# Side-chain substitutions in a minibinder against an EthD domain-containing protein

Target, an EthD domain-containing protein: MVYSIILFCSRKPGISPAEFKDHWENKHVPLLKSVTGPHFPLAHTRRYISRSEGGAGTLVGLSAGDDRTANPPAVLVGNPEEIDWDGFAELTFKDELHFRKFFAIVNEPDAAARIREDEEMFSDSNKLKVIVVGDTRSTERD

Starting minibinder, 81 residues: MAELKRILMTLQSRVNSLDAQAKGTPAQERVEEEAYHYIREAIVLVLNSPADDQEAMRQIREKLVKIAALADELQALVDAQ

The predicted pose of the binder on its target:
């Protein structure tokens, strides 16, 4: 039975949503793959929330430089201020043992240092949230 | 908490090394499942607990004892393969 976790990541102050995405896609995921080798998850899926490139912040008439109000999220329902992350990743493992080996590897001192150093280039580590998925259900259109 | 972290990292490294040598028999996988269970719990406690949290440190020590015993068991299984 597959085992999944979700990471909610916030961009580092001073970078754009585009820079955040570029680093995660082109630097961080390859690093993680290199560090974990055969224990890399079966799938590492990133989803980035839709944010305006300054348009909505410009329409409000204020620019807060690089802060989150300059690039508001496209929220259909709810309070945009409650969305304090920029993307999330679902990591799916073959089983819980596969995840536990992955978790142990990324927390070895040398590996953890490399991963943390790279995270500080694009993410706000103080806001990082990592949760375990309890159950996954899907319904497809007939 | 620093000493407990060091012991945990040593035991993790030992278990990871044994996992790499293991052929993956059902007995080896059962011991690995239990060892990695306690490793994960210990890491979570280290990551989420203040350095002076005496109850967390006590729980971590208990888990390290279990990990060490499981590492010895896994060593014996790997030696016998």
């Amino acid at each position: 039975m597959v085992y999944s976790i979700i990471l909610f990541c916030s961009r580092k102050p001073g970078i754009s949503p585009a820079e955040f995405k570029d680093h995660w896609e082109n630097k961080h995921v390859p690093l993680l793959k290199s560090v974990t080798g055969p224990h890399f998850p079966l799938a590492h899926t990133r989803r980035y929330i839709s944010r305006s490139e300054g348009g909505a912040g410009t329409l409000v008439g204020l620019s807060a430089g690089d802060d989150r109000t300059a690039n508001p999220p496209a929220v259909l329902v709810g309070n945009p201020e409650e969305i304090d992350w920029d993307g999330f990743a679902e990591l799916t493992f073959k089983d819980e043992l596969h995840f536990r080996k992955f978790f142990a590897i990324v927390n070895e001192p040398d590996a953890a240092a490399r991963i943390r150093e790279d995270e500080e280039m694009f993410s706000d580590s103080n806001k990082l949230k990592v949760i375990v998925v309890g159950d996954t259900r899907s319904t497809e259109r007939d | 908490m620093a000493e407990l972290k060091r012991i945990l990292m040593t035991l993790q490294s030992r278990v990871n090394s044994l996992d790499a040598q293991a052929k993956g028999t059902p007995a080896q996988e059962r011991v690995e499942e239990e060892a990695y269970h306690y490793i994960r719990e210990a890491i979570v406690l280290v990551l989420n607990s203040p350095a002076d949290d005496q109850e967390a440190m006590r729980q971590i020590r208990e888990k390290l004892v279990k990990i060490a015993a499981l590492a010895d068991e896994l060593q014996a299984l790997v030696d016998a393969q």

The site on the target is mostly helical. Leu97, Phe99, Phe103, Ala104, Ile105 and Pro109 provide nonpolar surface, interspersed with polar Asn107 and positively charged Arg100 and Lys101. Loops contribute His39 and Glu108.

All structures and effects on binding described here are computed, and none has been tested by experiment. Each design is made from, and compared with, the best sequence so far, called the reference.

(1) Asn16Arg, in helix 1 of the binder, lowers predicted affinity. A small neutral amide gives way to a long, positively charged side chain. Neither this design nor the starting binder can be placed reliably on the target, so contacts cannot explain the loss. The starting sequence remains the reference.

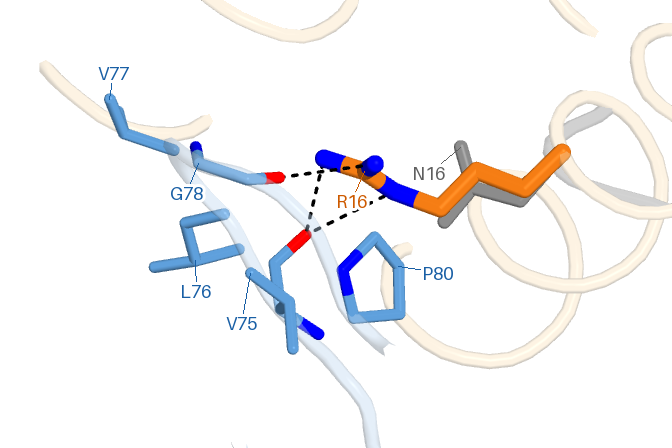
Asn16Arg near target Val75, Leu76, Val77, Gly78 and Pro80, with the old binder overlaid on the new pose, the old side chain in gray, the new one in orange and target residues in blue. In every panel, a dashed line is a polar contact in that particular model; the text counts only contacts that most of the models share.

(2) Met9Asp and Ala20Arg in helix 1, together with Arg40Tyr in helix 2, bring a large predicted gain. The binder now takes up a well-defined position. Tyr40 lies against target Phe99, Arg100 and Phe103, Asp9 rests on target Pro109, and Arg20 just grazes target Glu108. An aromatic ring plausibly suits the two phenylalanines better than arginine, which would also bring positive charge close to Arg100, but the gain cannot be assigned to any one substitution. All three are carried forward in the new reference.

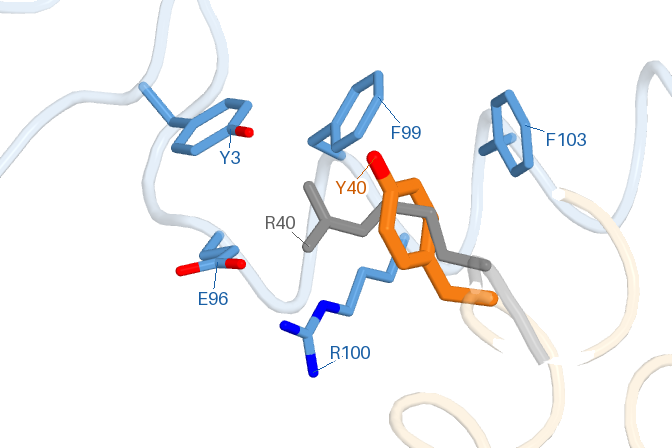
Arg40Tyr with target Tyr3, Glu96, Phe99, Arg100 and Phe103.

(3) With Tyr40His, the modelled interaction gets weaker. Histidine meets the same target residues, Phe99, Arg100 and Phe103, and binder Gln12 even picks up a contact with target Glu108. The smaller, more polar ring probably covers this largely hydrophobic patch less effectively, so keeping the same neighbours is not enough. The reference retains Tyr40.

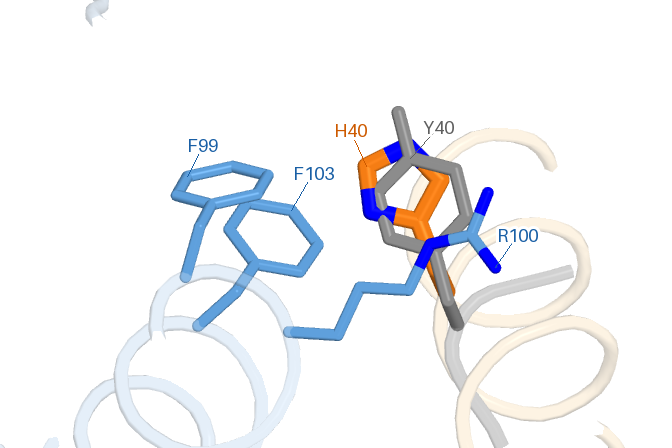
Tyr40His beside target Phe99, Arg100 and Phe103.

(4) His37Lys, in helix 2, is expected to enhance affinity. His37 forms a hydrogen bond to target Arg100, whereas lysine packs against that residue, and binder Gln12 now also rests on target Ala104. Charge alone would argue against placing lysine beside arginine. Its flexible hydrocarbon chain may supply the contact while the charged tip points away, or the benefit may lie in a small shift of the binder. Lys37 becomes part of the reference.

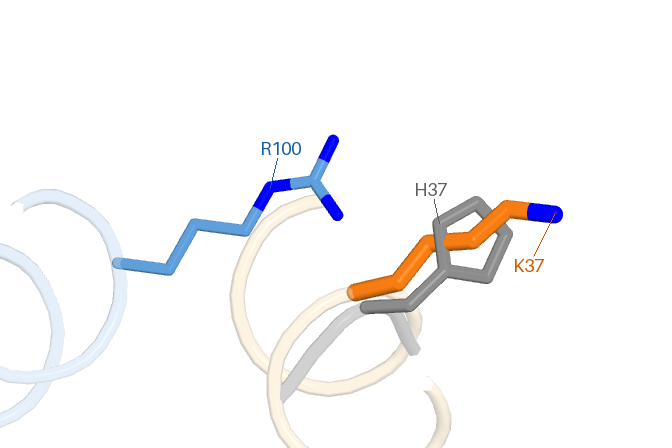
His37Lys next to target Arg100.

(5) Combining Asp19Tyr, Tyr36Asp and Leu47Glu makes predicted affinity fall sharply, and the binder's placement becomes uncertain. In the reference, Asp19 on helix 1 forms a hydrogen bond to target His39 and a salt bridge to target Lys101. On helix 2, Tyr36 lies across target Leu97, Arg100, Lys101 and Ala104, while Leu47 only brushes target Phe103 and Asn107. Removing a charge pair and a broad aromatic contact at once is a likely cause, although the individual costs cannot be separated here. None of the three is kept.

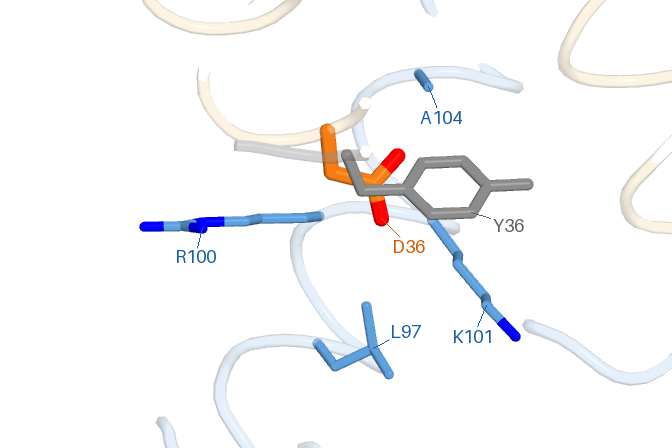
Tyr36Asp with target Leu97, Arg100, Lys101 and Ala104.

(6) Gln12Val, Glu32Lys and Tyr40Phe together leave predicted affinity about level. Val12, on helix 1, still touches target Ala104 but lacks glutamine's hydrogen bond to its backbone. On helix 2, Lys32 turns a salt bridge with target Lys101 into a meeting of like charges, and Phe40 keeps tyrosine's packing partners. Binder Asp19 also loses its hydrogen bond to target His39. These changes look unfavourable, so the even result may conceal a compensating benefit, perhaps from nonpolar valine against Ala104. The reference is unchanged.

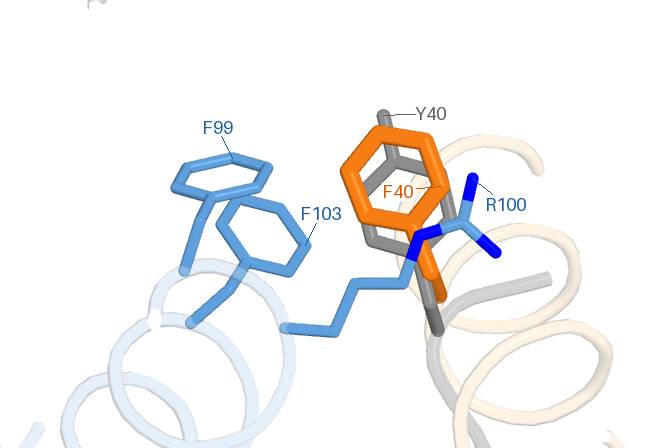
Tyr40Phe with target Phe99, Arg100 and Phe103.

(7) Gln12His produces a large predicted loss. Glutamine both packs against target Ala104 and hydrogen-bonds to its backbone, but with histidine no dependable binding arrangement emerges. Since valine also forgoes that bond in design 6, its absence alone is an unlikely explanation. A rigid, polar ring may simply fit poorly so close to the target helix. The substitution is dropped.

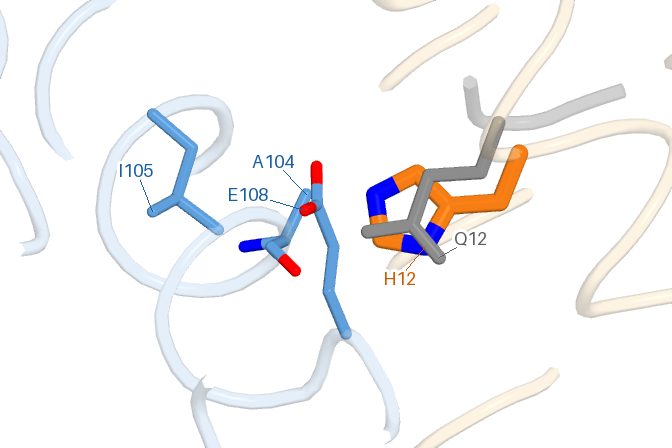
Gln12His near target Ala104, Ile105 and Glu108.

(8) Asp19Tyr, this time alone, is expected to reduce affinity greatly. The binder no longer has a clear position on the target, so this one substitution from design 5 is sufficient to disrupt the modelled complex. Tyrosine cannot replace aspartate's salt bridge to target Lys101, and it is probably too long to reproduce the hydrogen bond to target His39. The reference keeps Asp19.

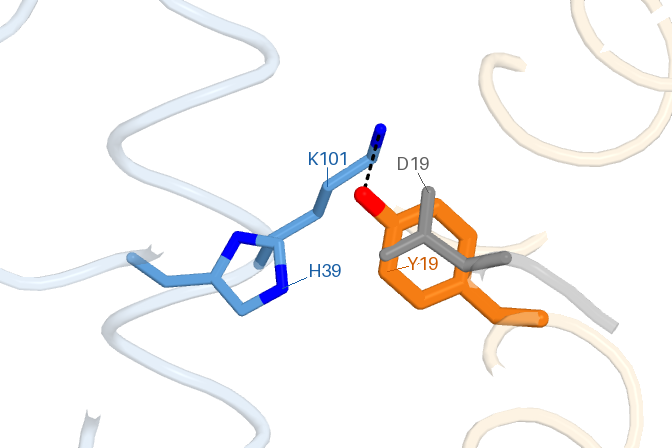
Asp19Tyr beside target His39 and Lys101.

(9) With Asp19Trp, the modelled interaction gets much weaker, and the geometry of the complex is again in doubt. Like tyrosine, tryptophan puts a large uncharged ring where a short carboxylate engages target His39 and Lys101. The two results suggest that this polar spot prefers a small acidic residue, though they do not distinguish the cost of lost charge from that of added bulk. Asp19 stays.

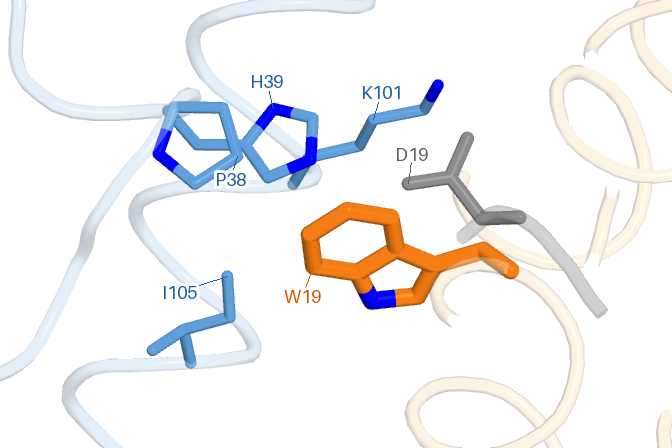
Asp19Trp among target Pro38, His39, Lys101 and Ile105.

(10) Predicted affinity falls steeply with Lys37Trp. Lysine lies against target Arg100, whereas the tryptophan design yields no trustworthy contacts to compare. Tryptophan can stack well on arginine, but only if there is room to align the two. Both histidine and lysine allow a defined complex at this position, so the indole ring may be too bulky. Lys37 is retained.

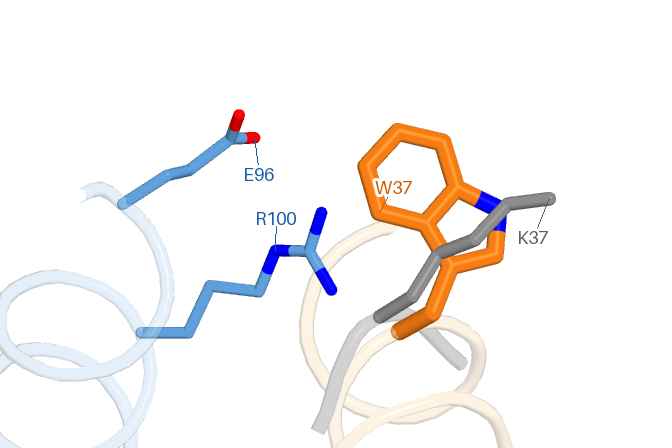
Lys37Trp near target Glu96 and Arg100.

(11) Tyr36Trp gives a predicted loss. Tryptophan keeps contact with target Leu97, Lys101 and Ala104 but gives up Arg100. Elsewhere, binder Gln12 gains a hydrogen bond to target Glu108 as binder Asn16 loses one, and binder Ile43 reaches target Ala104. Binder Asp19 loses both its hydrogen bond to target His39 and its packing against Lys101. The larger ring appears to shift the binder, at a cost that the new contacts do not repay. The reference stands.

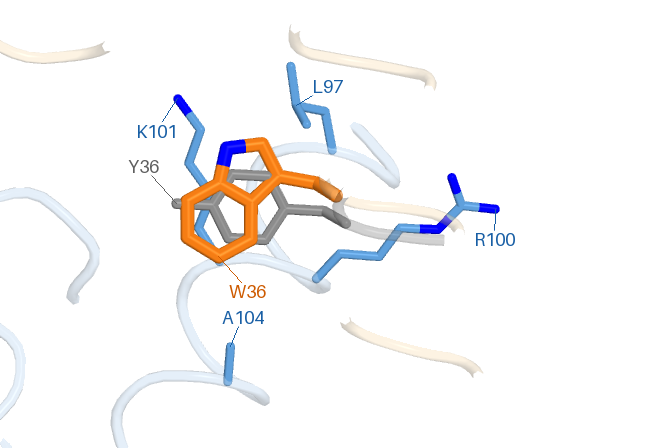
Tyr36Trp with target Leu97, Arg100, Lys101 and Ala104.

(12) Tyr36Arg is expected to reduce affinity severely, and the binder cannot be positioned with any certainty. Tyrosine offers a neutral ring to target Leu97 and Ala104 and to the long side chains of target Arg100 and Lys101. Arginine would set a further positive charge beside those two basic residues, making repulsion a reasonable explanation. Tyr36 remains in the reference.

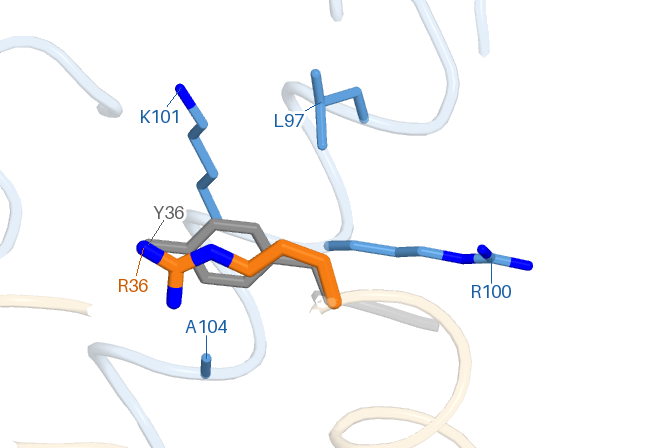
Tyr36Arg among target Leu97, Arg100, Lys101 and Ala104.

(13) Gln12Phe, Tyr36Val and Lys37Val jointly cause a large predicted loss. The original residues contact target Leu97, Arg100, Lys101 and Ala104 between them, and the new model is too uncertain to show which contacts survive. Phenylalanine may crowd position 12, as proposed for histidine, while the two short valines may leave Arg100 less well covered. Any of the three could contribute, and all are discarded.

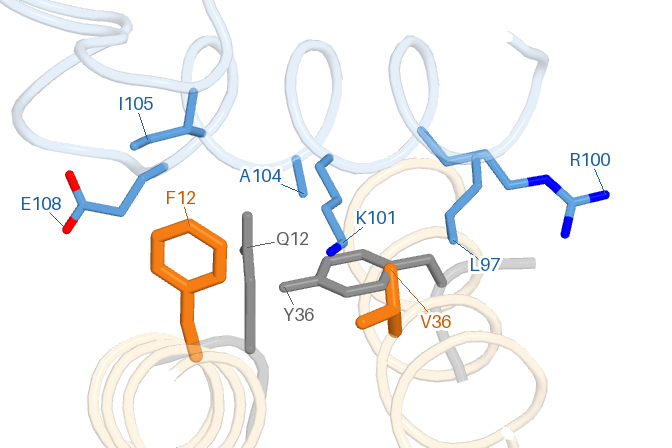
Gln12Phe and Tyr36Val with target Leu97, Arg100, Lys101, Ala104, Ile105 and Glu108.

(14) Glu32Leu, Tyr40Phe and Leu47Lys, all in helix 2, make the modelled interaction far weaker. Leu32 trades the salt bridge with target Lys101 for a glancing contact with target Leu97. Phe40 stays against target Phe99, Arg100 and Phe103, while Lys47 loses leucine's marginal contact with Phe103 and only skims target Asn107. Design 6 also has Phe40 and lacks the salt bridge, yet holds level, so the contacts do not readily explain the size of this loss. The reference is kept.

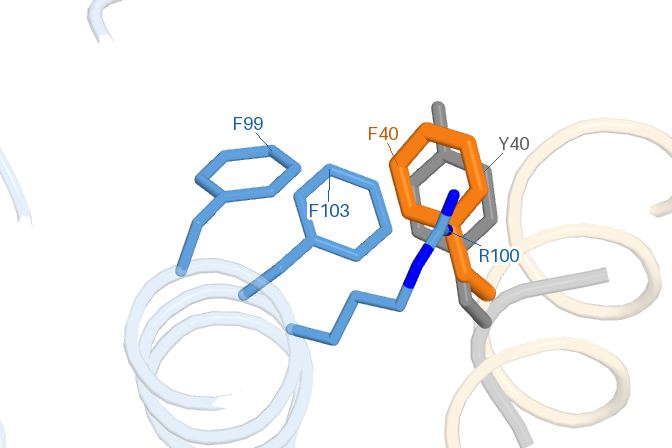
Tyr40Phe beside target Phe99, Arg100 and Phe103.

(15) With Glu33Phe, Lys37Asp and Ile43Asn, predicted affinity falls a long way, and no reliable complex results. In the reference, these helix 2 residues run along the site: Glu33 lightly touches target Leu97 and Arg100, Lys37 leans on Arg100, and Ile43 sits against target Phe103 and Asn107. A polar asparagine may be a poor partner for Phe103, although its effect is not isolated. Any attraction between Asp37 and Arg100 is insufficient to rescue the design, which is set aside.

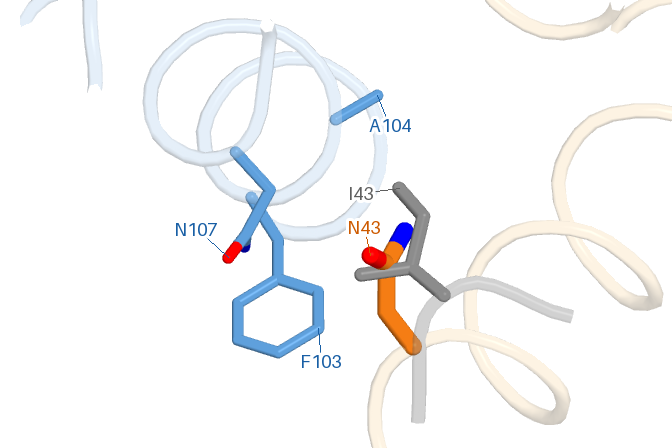
Ile43Asn near target Phe103, Ala104 and Asn107.

(16) Tyr40His, now in a binder carrying Lys37, again gives a predicted loss. As in design 3, histidine retains the contacts with target Phe99, Arg100 and Phe103. The same result in two backgrounds supports the inference that this patch prefers a larger, less polar ring. Tyr40 stays in place.

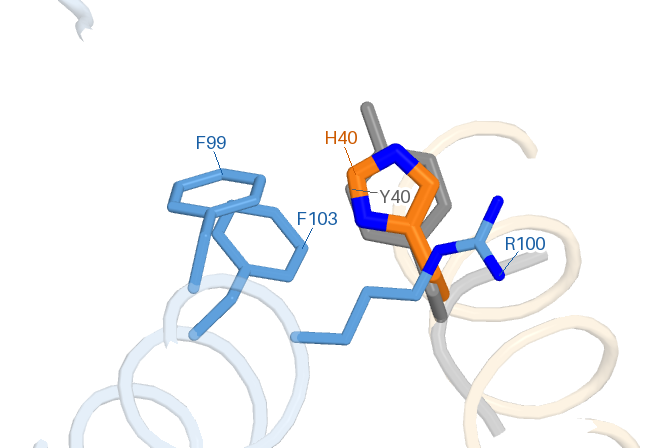
Tyr40His with target Phe99, Arg100 and Phe103.

(17) Tyr40Phe on its own is expected to reduce affinity. Only the hydroxyl group is removed, and the ring still meets target Phe99, Arg100 and Phe103. The contacts do not account for the difference, as no hydrogen bond from that hydroxyl to the target is seen. Tyrosine's greater reach may matter, which would fit its advantage over both histidine and phenylalanine. The reference keeps tyrosine.

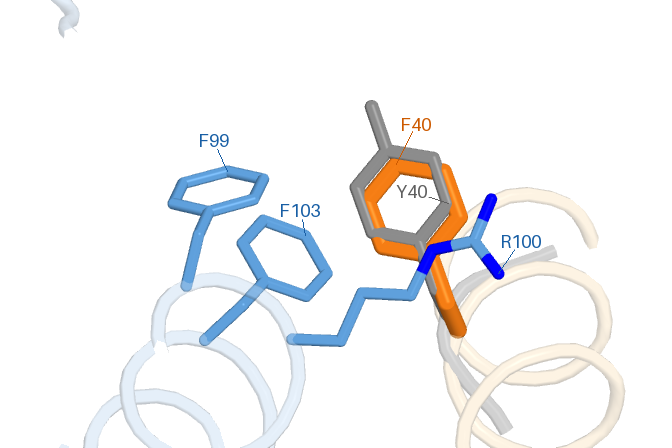
Tyr40Phe next to target Phe99, Arg100 and Phe103.

(18) Predicted affinity rises with Gln12Ile. Isoleucine gives up the hydrogen bond to the backbone of target Ala104 but continues to pack against that residue. A hydrogen bond at an interface often yields little net benefit because it replaces bonds to water, and a branched hydrocarbon may be a better partner for alanine's methyl group. This reading agrees with the possible compensation by valine in design 6, and with the losses in designs that put a ring here. Ile12 joins the reference.

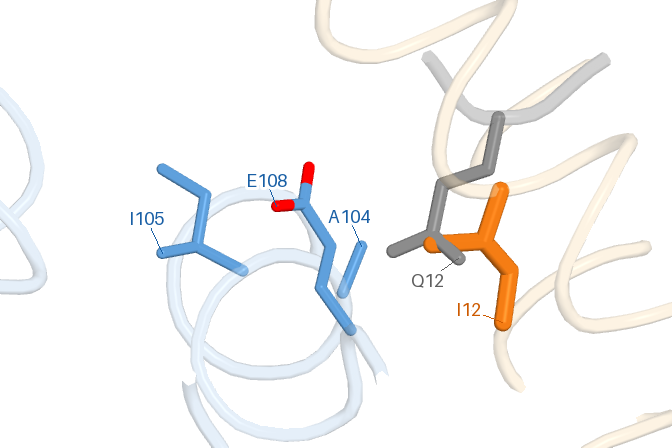
Gln12Ile near target Ala104, Ile105 and Glu108.

(19) Glu33Ala, Tyr36Ser and Ile43Val leave the modelled interaction essentially unchanged. Although all three side chains shrink, Ala33 maintains contact with target Leu97, and Val43 with target Phe103 and Asn107. Of tyrosine's partners, Ser36 keeps only target Arg100, to which it adds a hydrogen bond. On helix 1, Ile12 moves from target Ala104 to Asn107 and Glu108, Asn16 exchanges its hydrogen bond to Glu108 for contact with Ala104, and Asp19 loses its hydrogen bond to target His39. The new bond and the repacking may offset the loss of the ring. With no clear gain, the substitutions are not adopted.

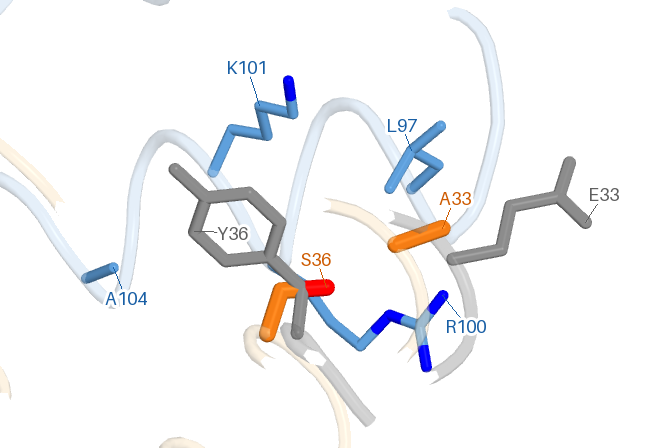
Tyr36Ser and Glu33Ala with target Leu97, Arg100, Lys101 and Ala104.

The best sequence overall is design 18, whose predicted affinity is far above that of the starting binder and whose interface is modelled with confidence. It carries Met9Asp, Gln12Ile, Ala20Arg, His37Lys and Arg40Tyr.

Final minibinder: MAELKRILDTLISRVNSLDRQAKGTPAQERVEEEAYKYIYEAIVLVLNSPADDQEAMRQIREKLVKIAALADELQALVDAQ

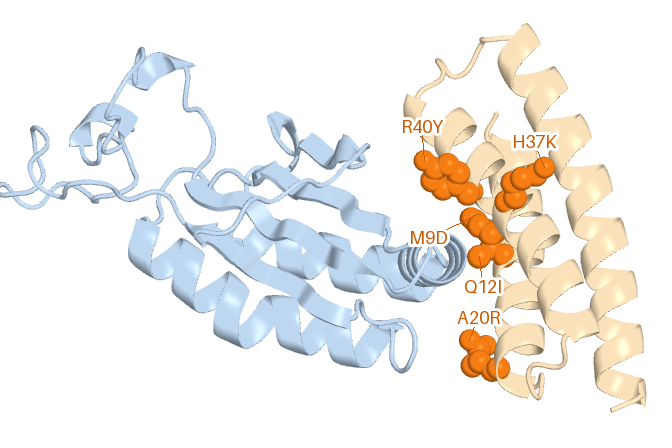
The whole final complex, with the target in pale blue, the binder in pale orange and the side chains that differ from the start as orange spheres.

The predictions favour a binder whose helix 2 covers the target's nonpolar helical surface. Position 40 does best with tyrosine against target Phe99, Arg100 and Phe103, and binder Ile43 and Val44 add aliphatic contacts to Phe103. At position 36, tyrosine spans target Leu97, Arg100, Lys101 and Ala104, although serine is tolerated alongside smaller residues at 33 and 43. At position 37, flexible lysine is preferred to histidine beside target Arg100.

On helix 1, the predictions favour a branched aliphatic residue, isoleucine, at position 12 against target Ala104, and a short acidic residue, aspartate, at position 19 for target His39 and Lys101. Further contacts run from binder Asp9 to target Pro109, from binder Asn16 to target Glu108 and from Glu32 on helix 2 to target Lys101, though their separate contributions are not established.

The choices to avoid, according to the models, are rings at position 12, large aromatics at 19 and 37, tryptophan or arginine at 36, and histidine or phenylalanine in place of Tyr40. Across this site, predicted affinity appears to depend more on matching each side chain's size and charge to its neighbours than on adding bulk.